Mutating a minibinder against Protochlamydia TraD

The target is the putative conjugative transfer protein TraD from Protochlamydia, or possibly one domain of it.

Target sequence: MDKFEEKKKRIDERIEKNLLKKKLLLAKEKKRRAIKFSDIGRIAFKANIDFLDEDILLGAFLEIAMNSNESNFSKWKTLASEFSSSKSSNQIYSINFLEEPESSIKQKLKENKFSWNRFRKEYYGKGDKIGIEKMLQGCKFTLEEICQ

Starting minibinder sequence: GLAEEDLEELREMLRDGIPNPSREEEQLALAYMRHQFRKDAARAPDPEAAEEIRRLYERWIRAARRILRAQ

Predicted starting complex, target first:
Amino acid sequence: MDKFEEKKKRIDERIEKNLLKKKLLLAKEKKRRAIKFSDIGRIAFKANIDFLDEDILLGAFLEIAMNSNESNFSKWKTLASEFSSSKSSNQIYSINFLEEPESSIKQKLKENKFSWNRFRKEYYGKGDKIGIEKMLQGCKFTLEEICQ
Amino acid sequence: GLAEEDLEELREMLRDGIPNPSREEEQLALAYMRHQFRKDAARAPDPEAAEEIRRLYERWIRAARRILRAQ
Repeated sequence: MDKFEEKKKRIDERIEKNLLKKKLLLAKEKKRRAIKFSDIGRIAFKANIDFLDEDILLGAFLEIAMNSNESNFSKWKTLASEFSSSKSSNQIYSINFLEEPESSIKQKLKENKFSWNRFRKEYYGKGDKIGIEKMLQGCKFTLEEICQ
Repeated sequence: GLAEEDLEELREMLRDGIPNPSREEEQLALAYMRHQFRKDAARAPDPEAAEEIRRLYERWIRAARRILRAQ
């Protein structure tokens, strides 16, 4: 193999390597965009608007775009901060008992402001996870954090 | 409107033996029900059933807010 063919092969290898690098960068950007879209959906869930019809959501977003200015940005940031501060306290939990609890446990739940839903057969209320688990020590239950 | 069973569930949760629930109690009941309807929609067998559950939640929330304002 002469020196000309060796140079051509090295050039071809460099081109292939750069094409692979470009392909990897495009895949990374596609993944980043998908994560961004998912984050927007999570925000809609937090604001309790995620189950609006697509046309209603689009209309609302267009209205946001039409009203985009520094005054409204500041107002919206303040609203988000107040919302986040109100959620920094105890979380909301649902408690499903695998076996009916003793009346003493039911009384503790009532004293801690847990409500009973007879249709879904579970308790719900505010608390911290560790405190609830200690209150229900010895019971067979499942505990689910409720997203607000 | 809502089915009779859904109306009874709504009245019980919003009433819960308290004639004038606090804003916090109101928000707790609404957050719990929102979570339950979302779980039901996620378990729906097809997108059409999921949308029907979403419409039920919207009617339920509007009814709940009217009941709470009437108190």

All structures and binding effects described here are computed predictions rather than measurements.

The first step makes two binder mutations, E9M and L28I. E9, in helix 1, hydrogen bonds to target N117, rests on F119 and forms a salt bridge with R120. L28, in helix 2, lies against target I92, Y124 and G125. How does this pair look for binding?

Result: Unremarkable, with predicted binding about unchanged, so the starting design stays. M9 keeps only target F119, while I28 trades target G125 for K126. A loss at one position may offset a gain at the other.

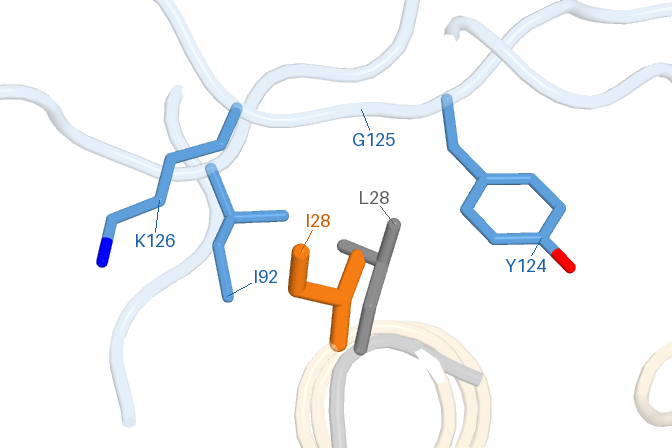
L28I beside target I92, Y124, G125 and K126, with the old side chain gray, the new one orange and target residues blue. Only one of the repeated predictions is pictured each time, with dashes for its possible hydrogen bonds; the text counts only contacts that most of the models share.

The next step pairs L28I with E58Q, which changes a helix 3 glutamate that has no stable contact with the target. Does this variant hold on more tightly?

Result: Seemingly yes; predicted binding improves, and both mutations are carried forward. I28 sits on target I92 and Y124, Q58 grazes target F51 and D53, and binder R15 gains a hydrogen bond to target S115. Removing a negative charge near target D53 may help, though neither mutation is tested alone.

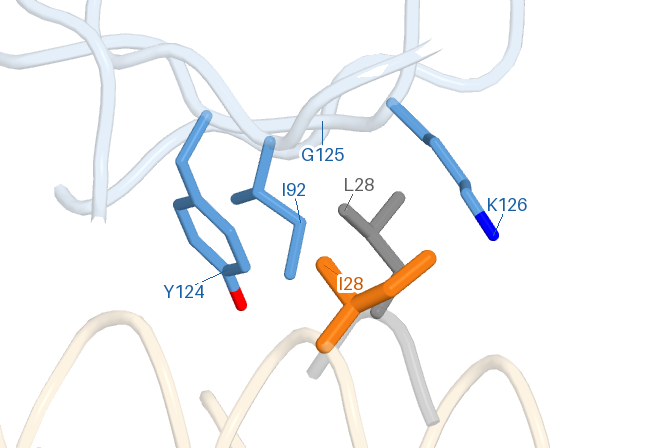
L28I near target I92, Y124, G125 and K126.

Now E9M is combined with D16R. Binder E9 touches target N117, F119 and R120, whereas the binder's loop residue D16 has no regular partner. Does the variant show enhanced affinity over the best design so far?

Result: No, predicted affinity is diminished. M9 again retains only target F119, and R16 finds no partner. Losing the glutamate's polar bonds is a plausible cost, as is adding positive charge near the target's arginines.

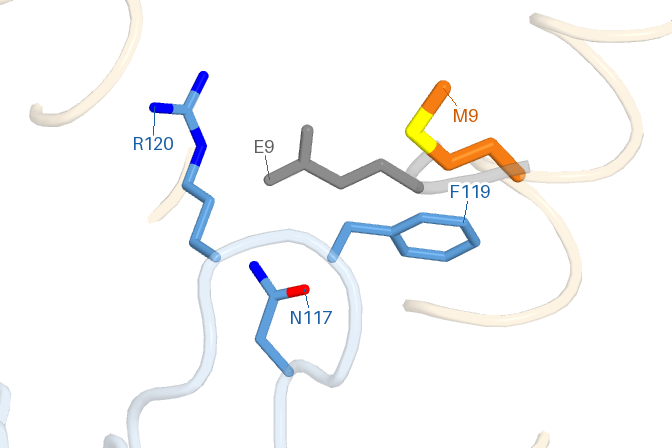
E9M with target N117, F119 and R120.

E12L replaces a helix 1 glutamate that forms a salt bridge with target R118. Alongside it, R34T replaces a helix 2 arginine that hydrogen bonds to target N48 and leans on F51. Is this variant a poorer binder?

Result: Yes, it is predicted to be poorer. L12 lies against target R118 and F119 without the salt bridge, and T34 loses contact. The new nonpolar packing probably cannot repay the lost polar bonds.

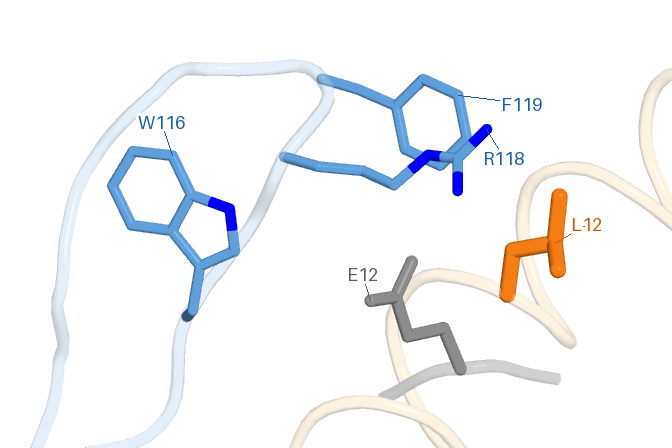
E12L beside target W116, R118 and F119.

A29N and K39Y both fall in helix 2, where A29 brushes target Y124 and K39 forms a salt bridge with target E144. What happens to complex formation?

Result: It is predicted to be strongly disfavoured. The variant cannot be placed reliably on the target, so its contacts are unknown. The missing positive charge or crowding at position 29 could be responsible.

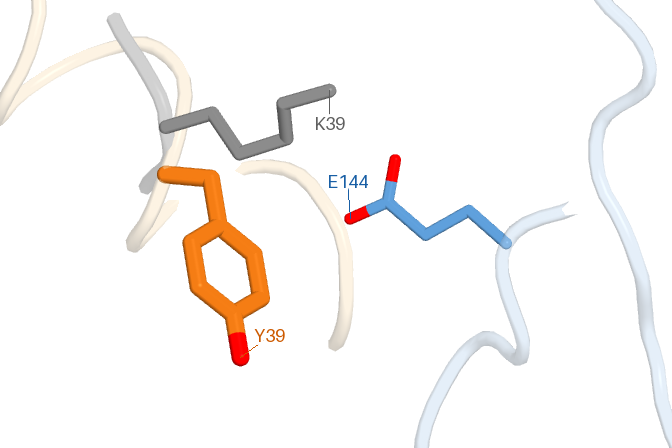
K39Y near target E144, with the variant overlaid on the earlier design's pose.

E5D shortens a helix 1 residue that skims target F119, and I28A trims the side chain resting on target I92 and Y124. How does this look for binding?

Result: Poor; predicted binding deteriorates. D5 still skims target F119, but A28 reaches only target I92. Alanine is probably too small to cover this hydrophobic patch.

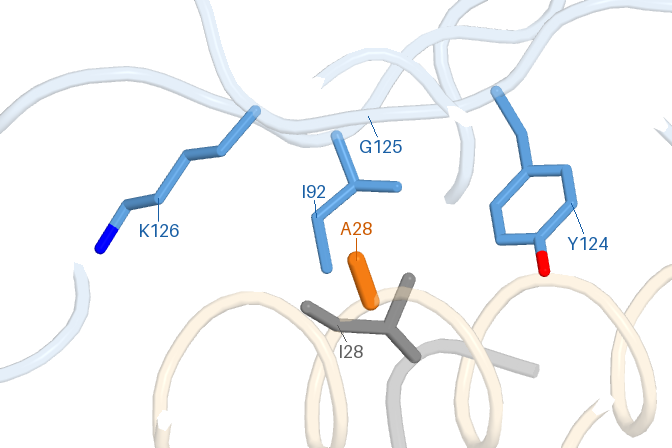
I28A with target I92, Y124, G125 and K126.

R62E and I67R change two helix 3 residues, neither of which has a lasting contact with the target. Does this variant hold on more tightly?

Result: Seemingly yes, by a large predicted margin, and it becomes the best design so far. E62 only grazes target F51, and R67 has no partner, so their own contacts do not explain the gain. Elsewhere, binder E12 and M13 settle against target F119, and M13 takes over from E9 at target N117. The pair may shift how the binder sits.

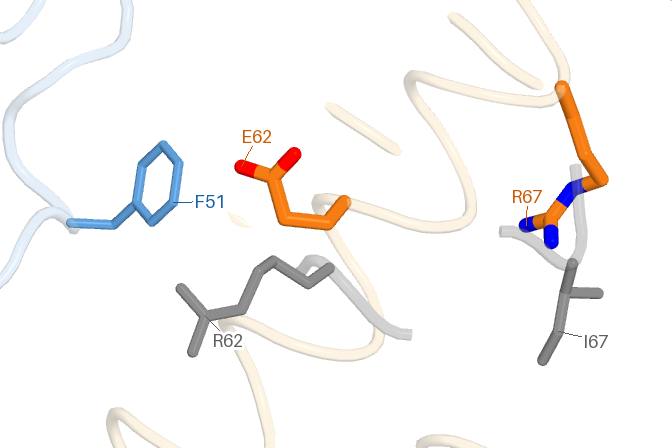
R62E and I67R with target F51, with the old binder overlaid on the new pose.

Next come M13Y and D16T. In the updated design, M13 in helix 1 nestles against target N117, F119 and R120, while D16 forms a salt bridge with target R118 and touches F119. Is affinity enhanced?

Result: No, predicted affinity is greatly diminished. Y13 contacts target R118 in place of R120, and T16 offers target R118 only a hydrogen bond. The lost charge pair, a poorly fitting ring, or both may be to blame.

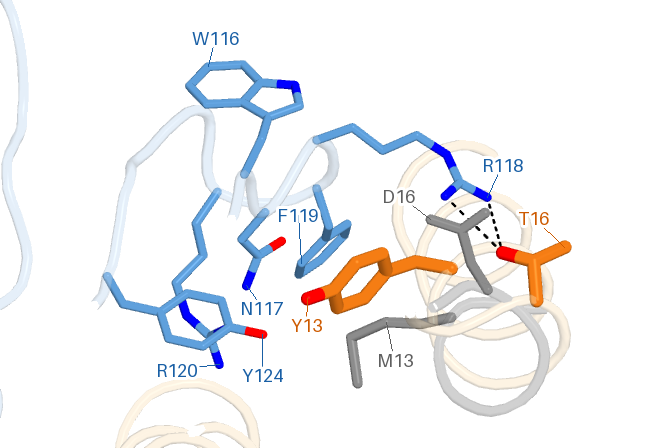
M13Y and D16T among target residues including N117, R118, F119 and R120.

In helix 2, F37H alters a ring that lightly touches target D50 and F51, and D40E lengthens an acid paired with target R120. Is this variant a poorer binder than the best design so far?

Result: Yes, far poorer in the prediction. E40 keeps the salt bridge, but H37 loses contact and binder I61 comes off target F51. The phenylalanine may support nearby packing, or the longer acid may disturb binder Q36, which loses its hydrogen bond to target R120.

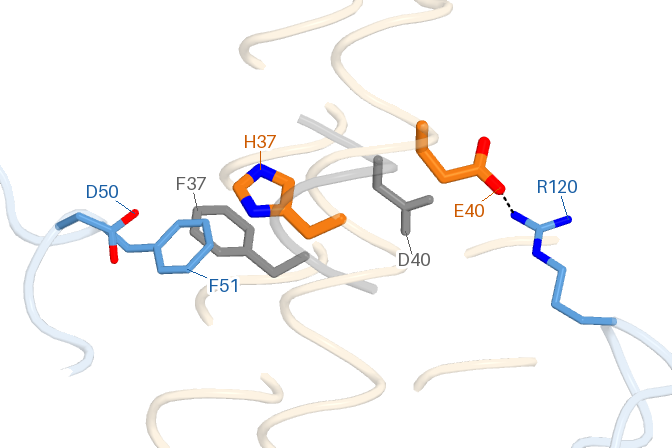
D40E and F37H with target D50, F51 and R120.

A31G and R38Y also sit in helix 2. A31 makes glancing contact with target I92 and I146, and R38 lies against target F45. How does complex formation respond?

Result: It is predicted to be strongly disfavoured. G31 stays in light contact, and Y38 keeps target F45 and adds a hydrogen bond to D50, so these contacts do not explain the drop. Glycine may destabilize the helix, and binder E12 and D16 also slip off target F119.

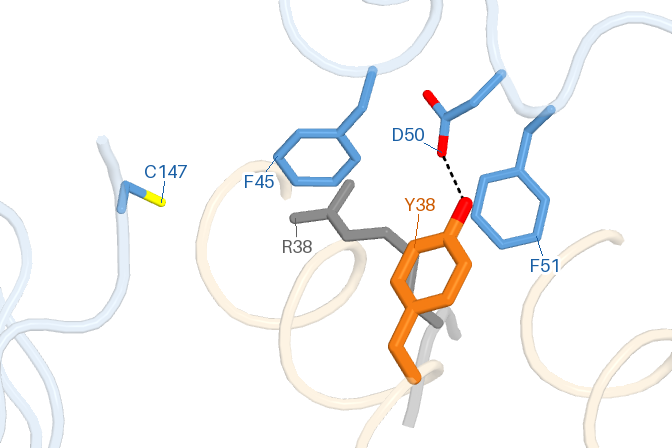
R38Y beside target F45, D50, F51 and C147.

E9L changes a glutamate that now only rests on target F119, while E24K reverses a helix 2 charge just within reach of target K126. How do they look for binding?

Result: Very poor; predicted binding deteriorates sharply, and no dependable bound arrangement emerges. Both mutations make the binder more positive, which may suit it badly to target R118, R120 and K126.

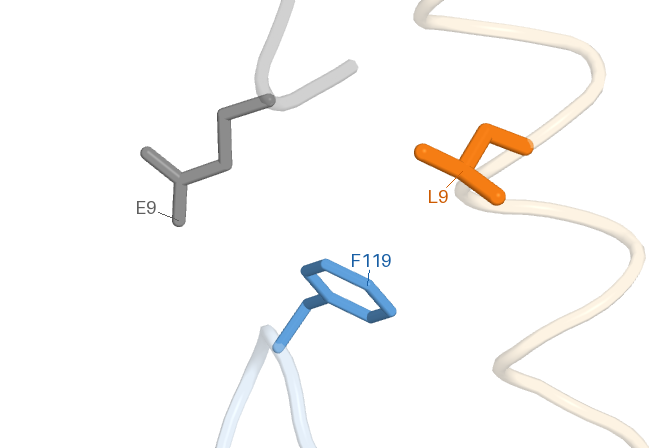
E9L near target F119, with the variant overlaid on the earlier design's pose.

Y32M replaces a helix 2 tyrosine that hydrogen bonds to target N117 and E122 and presses against Y124 and I146. R34N replaces an arginine now bonded to target N48, D50 and the F45 backbone. Does this variant grip more tightly?

Result: Seemingly not; its predicted grip loosens greatly, leaving no trustworthy picture of the complex. Methionine lacks the ring and hydroxyl, and asparagine the reach and charge, so two anchors probably go at once.

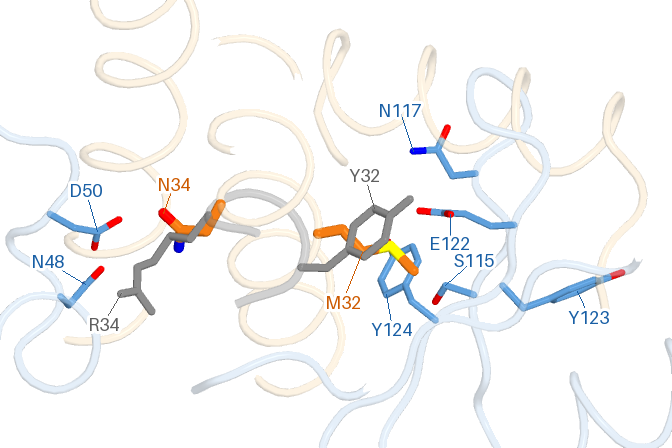
Y32M and R34N overlaid on the earlier design's pose, near target N48, D50, N117, E122 and Y124.

M13I puts a branched side chain where methionine meets target N117, F119 and R120. Y57W enlarges a helix 3 ring that brushes target R120. Does the variant show enhanced affinity?

Result: No, computed affinity is much diminished. I13 only grazes target N117, W57 makes no stable contact, and binder R54 loses its salt bridge to target D53. Together with M13Y, this suggests that a long, flexible side chain fits position 13, though each had a companion mutation.

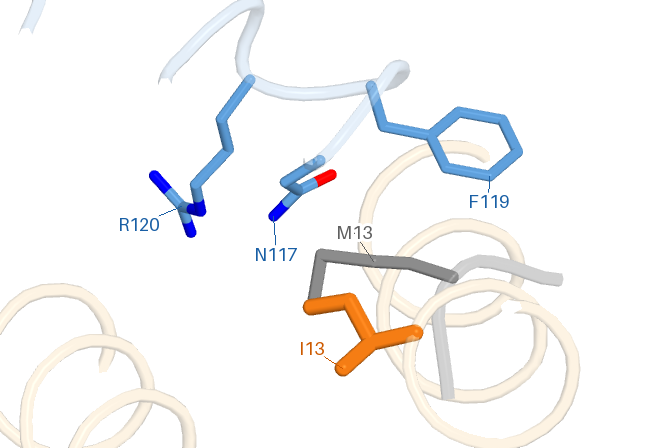
M13I with target N117, F119 and R120.

H35F changes a helix 2 histidine that hydrogen bonds to target E144 and touches I146. I61V shortens a helix 3 residue resting on target F51. Is this a poorer binder?

Result: Yes, it is predicted to be far poorer. F35 lies against target E144, I146 and C147 but cannot make the hydrogen bond. Binder V61 and R65 both lose hold of target F51, so polar and hydrophobic losses may each contribute.

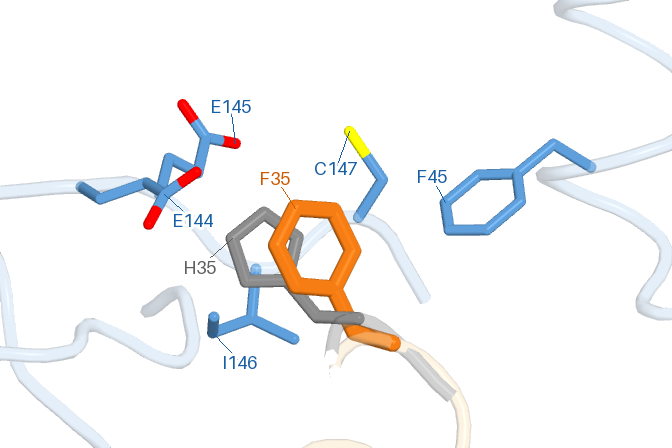
H35F beside target F45, E144, E145, I146 and C147.

E24Q neutralizes the glutamate at the edge of target K126, and R38P replaces the arginine lying on target F45. What is the effect on complex formation?

Result: It is predicted to be disfavoured. Q24 still brushes target K126, but P38 loses contact. Proline also lacks the backbone hydrogen bond donor that a helix uses, so it may distort helix 2.

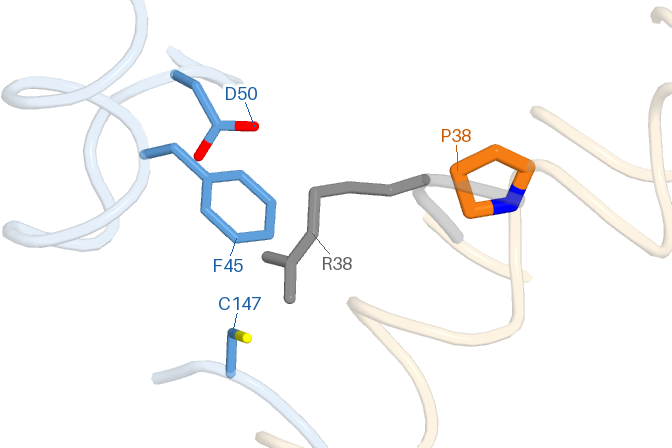
R38P with target F45, D50 and C147.

I28L restores the starting leucine where isoleucine now covers target I92, Y124, G125 and K126. Q58D places an acid where glutamine rests on target F51. How does this look for binding?

Result: Poor; predicted binding deteriorates. L28 loses target K126, D58 loses target F51, and binder R34 gives up hydrogen bonds to target F45 and N48. This fits the idea that an acid at position 58 is unwelcome near target D53, though the leucine may share the cost.

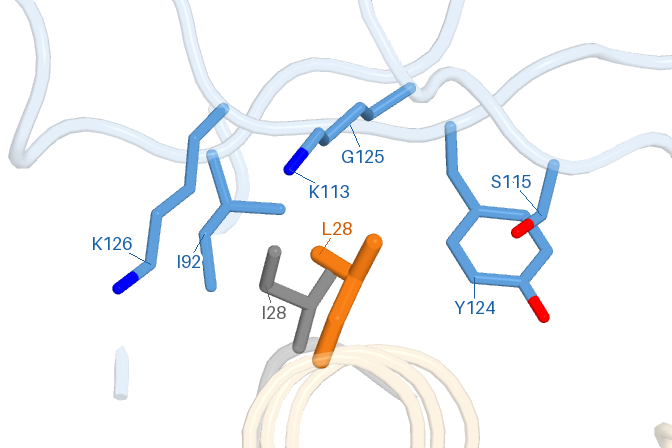
I28L among target residues including I92, Y124, G125 and K126.

The best design overall carries L28I, E58Q, R62E and I67R. Its interface is confidently modelled, and it is predicted to bind far better than the start.

Final sequence: GLAEEDLEELREMLRDGIPNPSREEEQIALAYMRHQFRKDAARAPDPEAAEEIRRLYQRWIEAARRRLRAQ

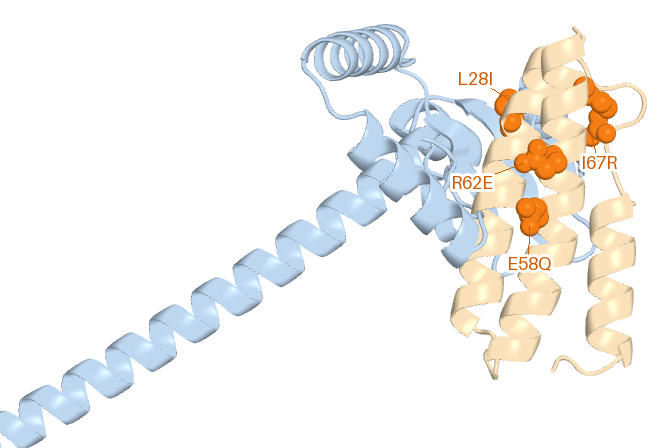
The whole final complex, with the target pale blue, the binder pale orange and side chains that differ from the start as orange spheres.

The predictions favor a binder whose helix 2 carries the interface. They suggest a bulky aliphatic residue such as I28 against target I92 and Y124, a tyrosine at 32 bonding to target N117 and E122, and hydrogen bonding side chains at 35 and 36. Complementary charges surround these: binder R34, K39 and D40 pair with target D50, E144 and R120, respectively.

On one flank, the predictions favor a flexible M13 and acids at binder positions 9, 12 and 16, facing the target's R118 to R120 loop. On the other, they favor binder Q58, I61 and R65 around target F51, along with the E62 and R67 pair, whose benefit appears indirect. Because mutations come in pairs, these individual preferences remain inferences. The changes to avoid appear to be breaking salt bridges, adding positive charge near the target's basic residues, shrinking hydrophobic contacts, and putting glycine or proline into helix 2.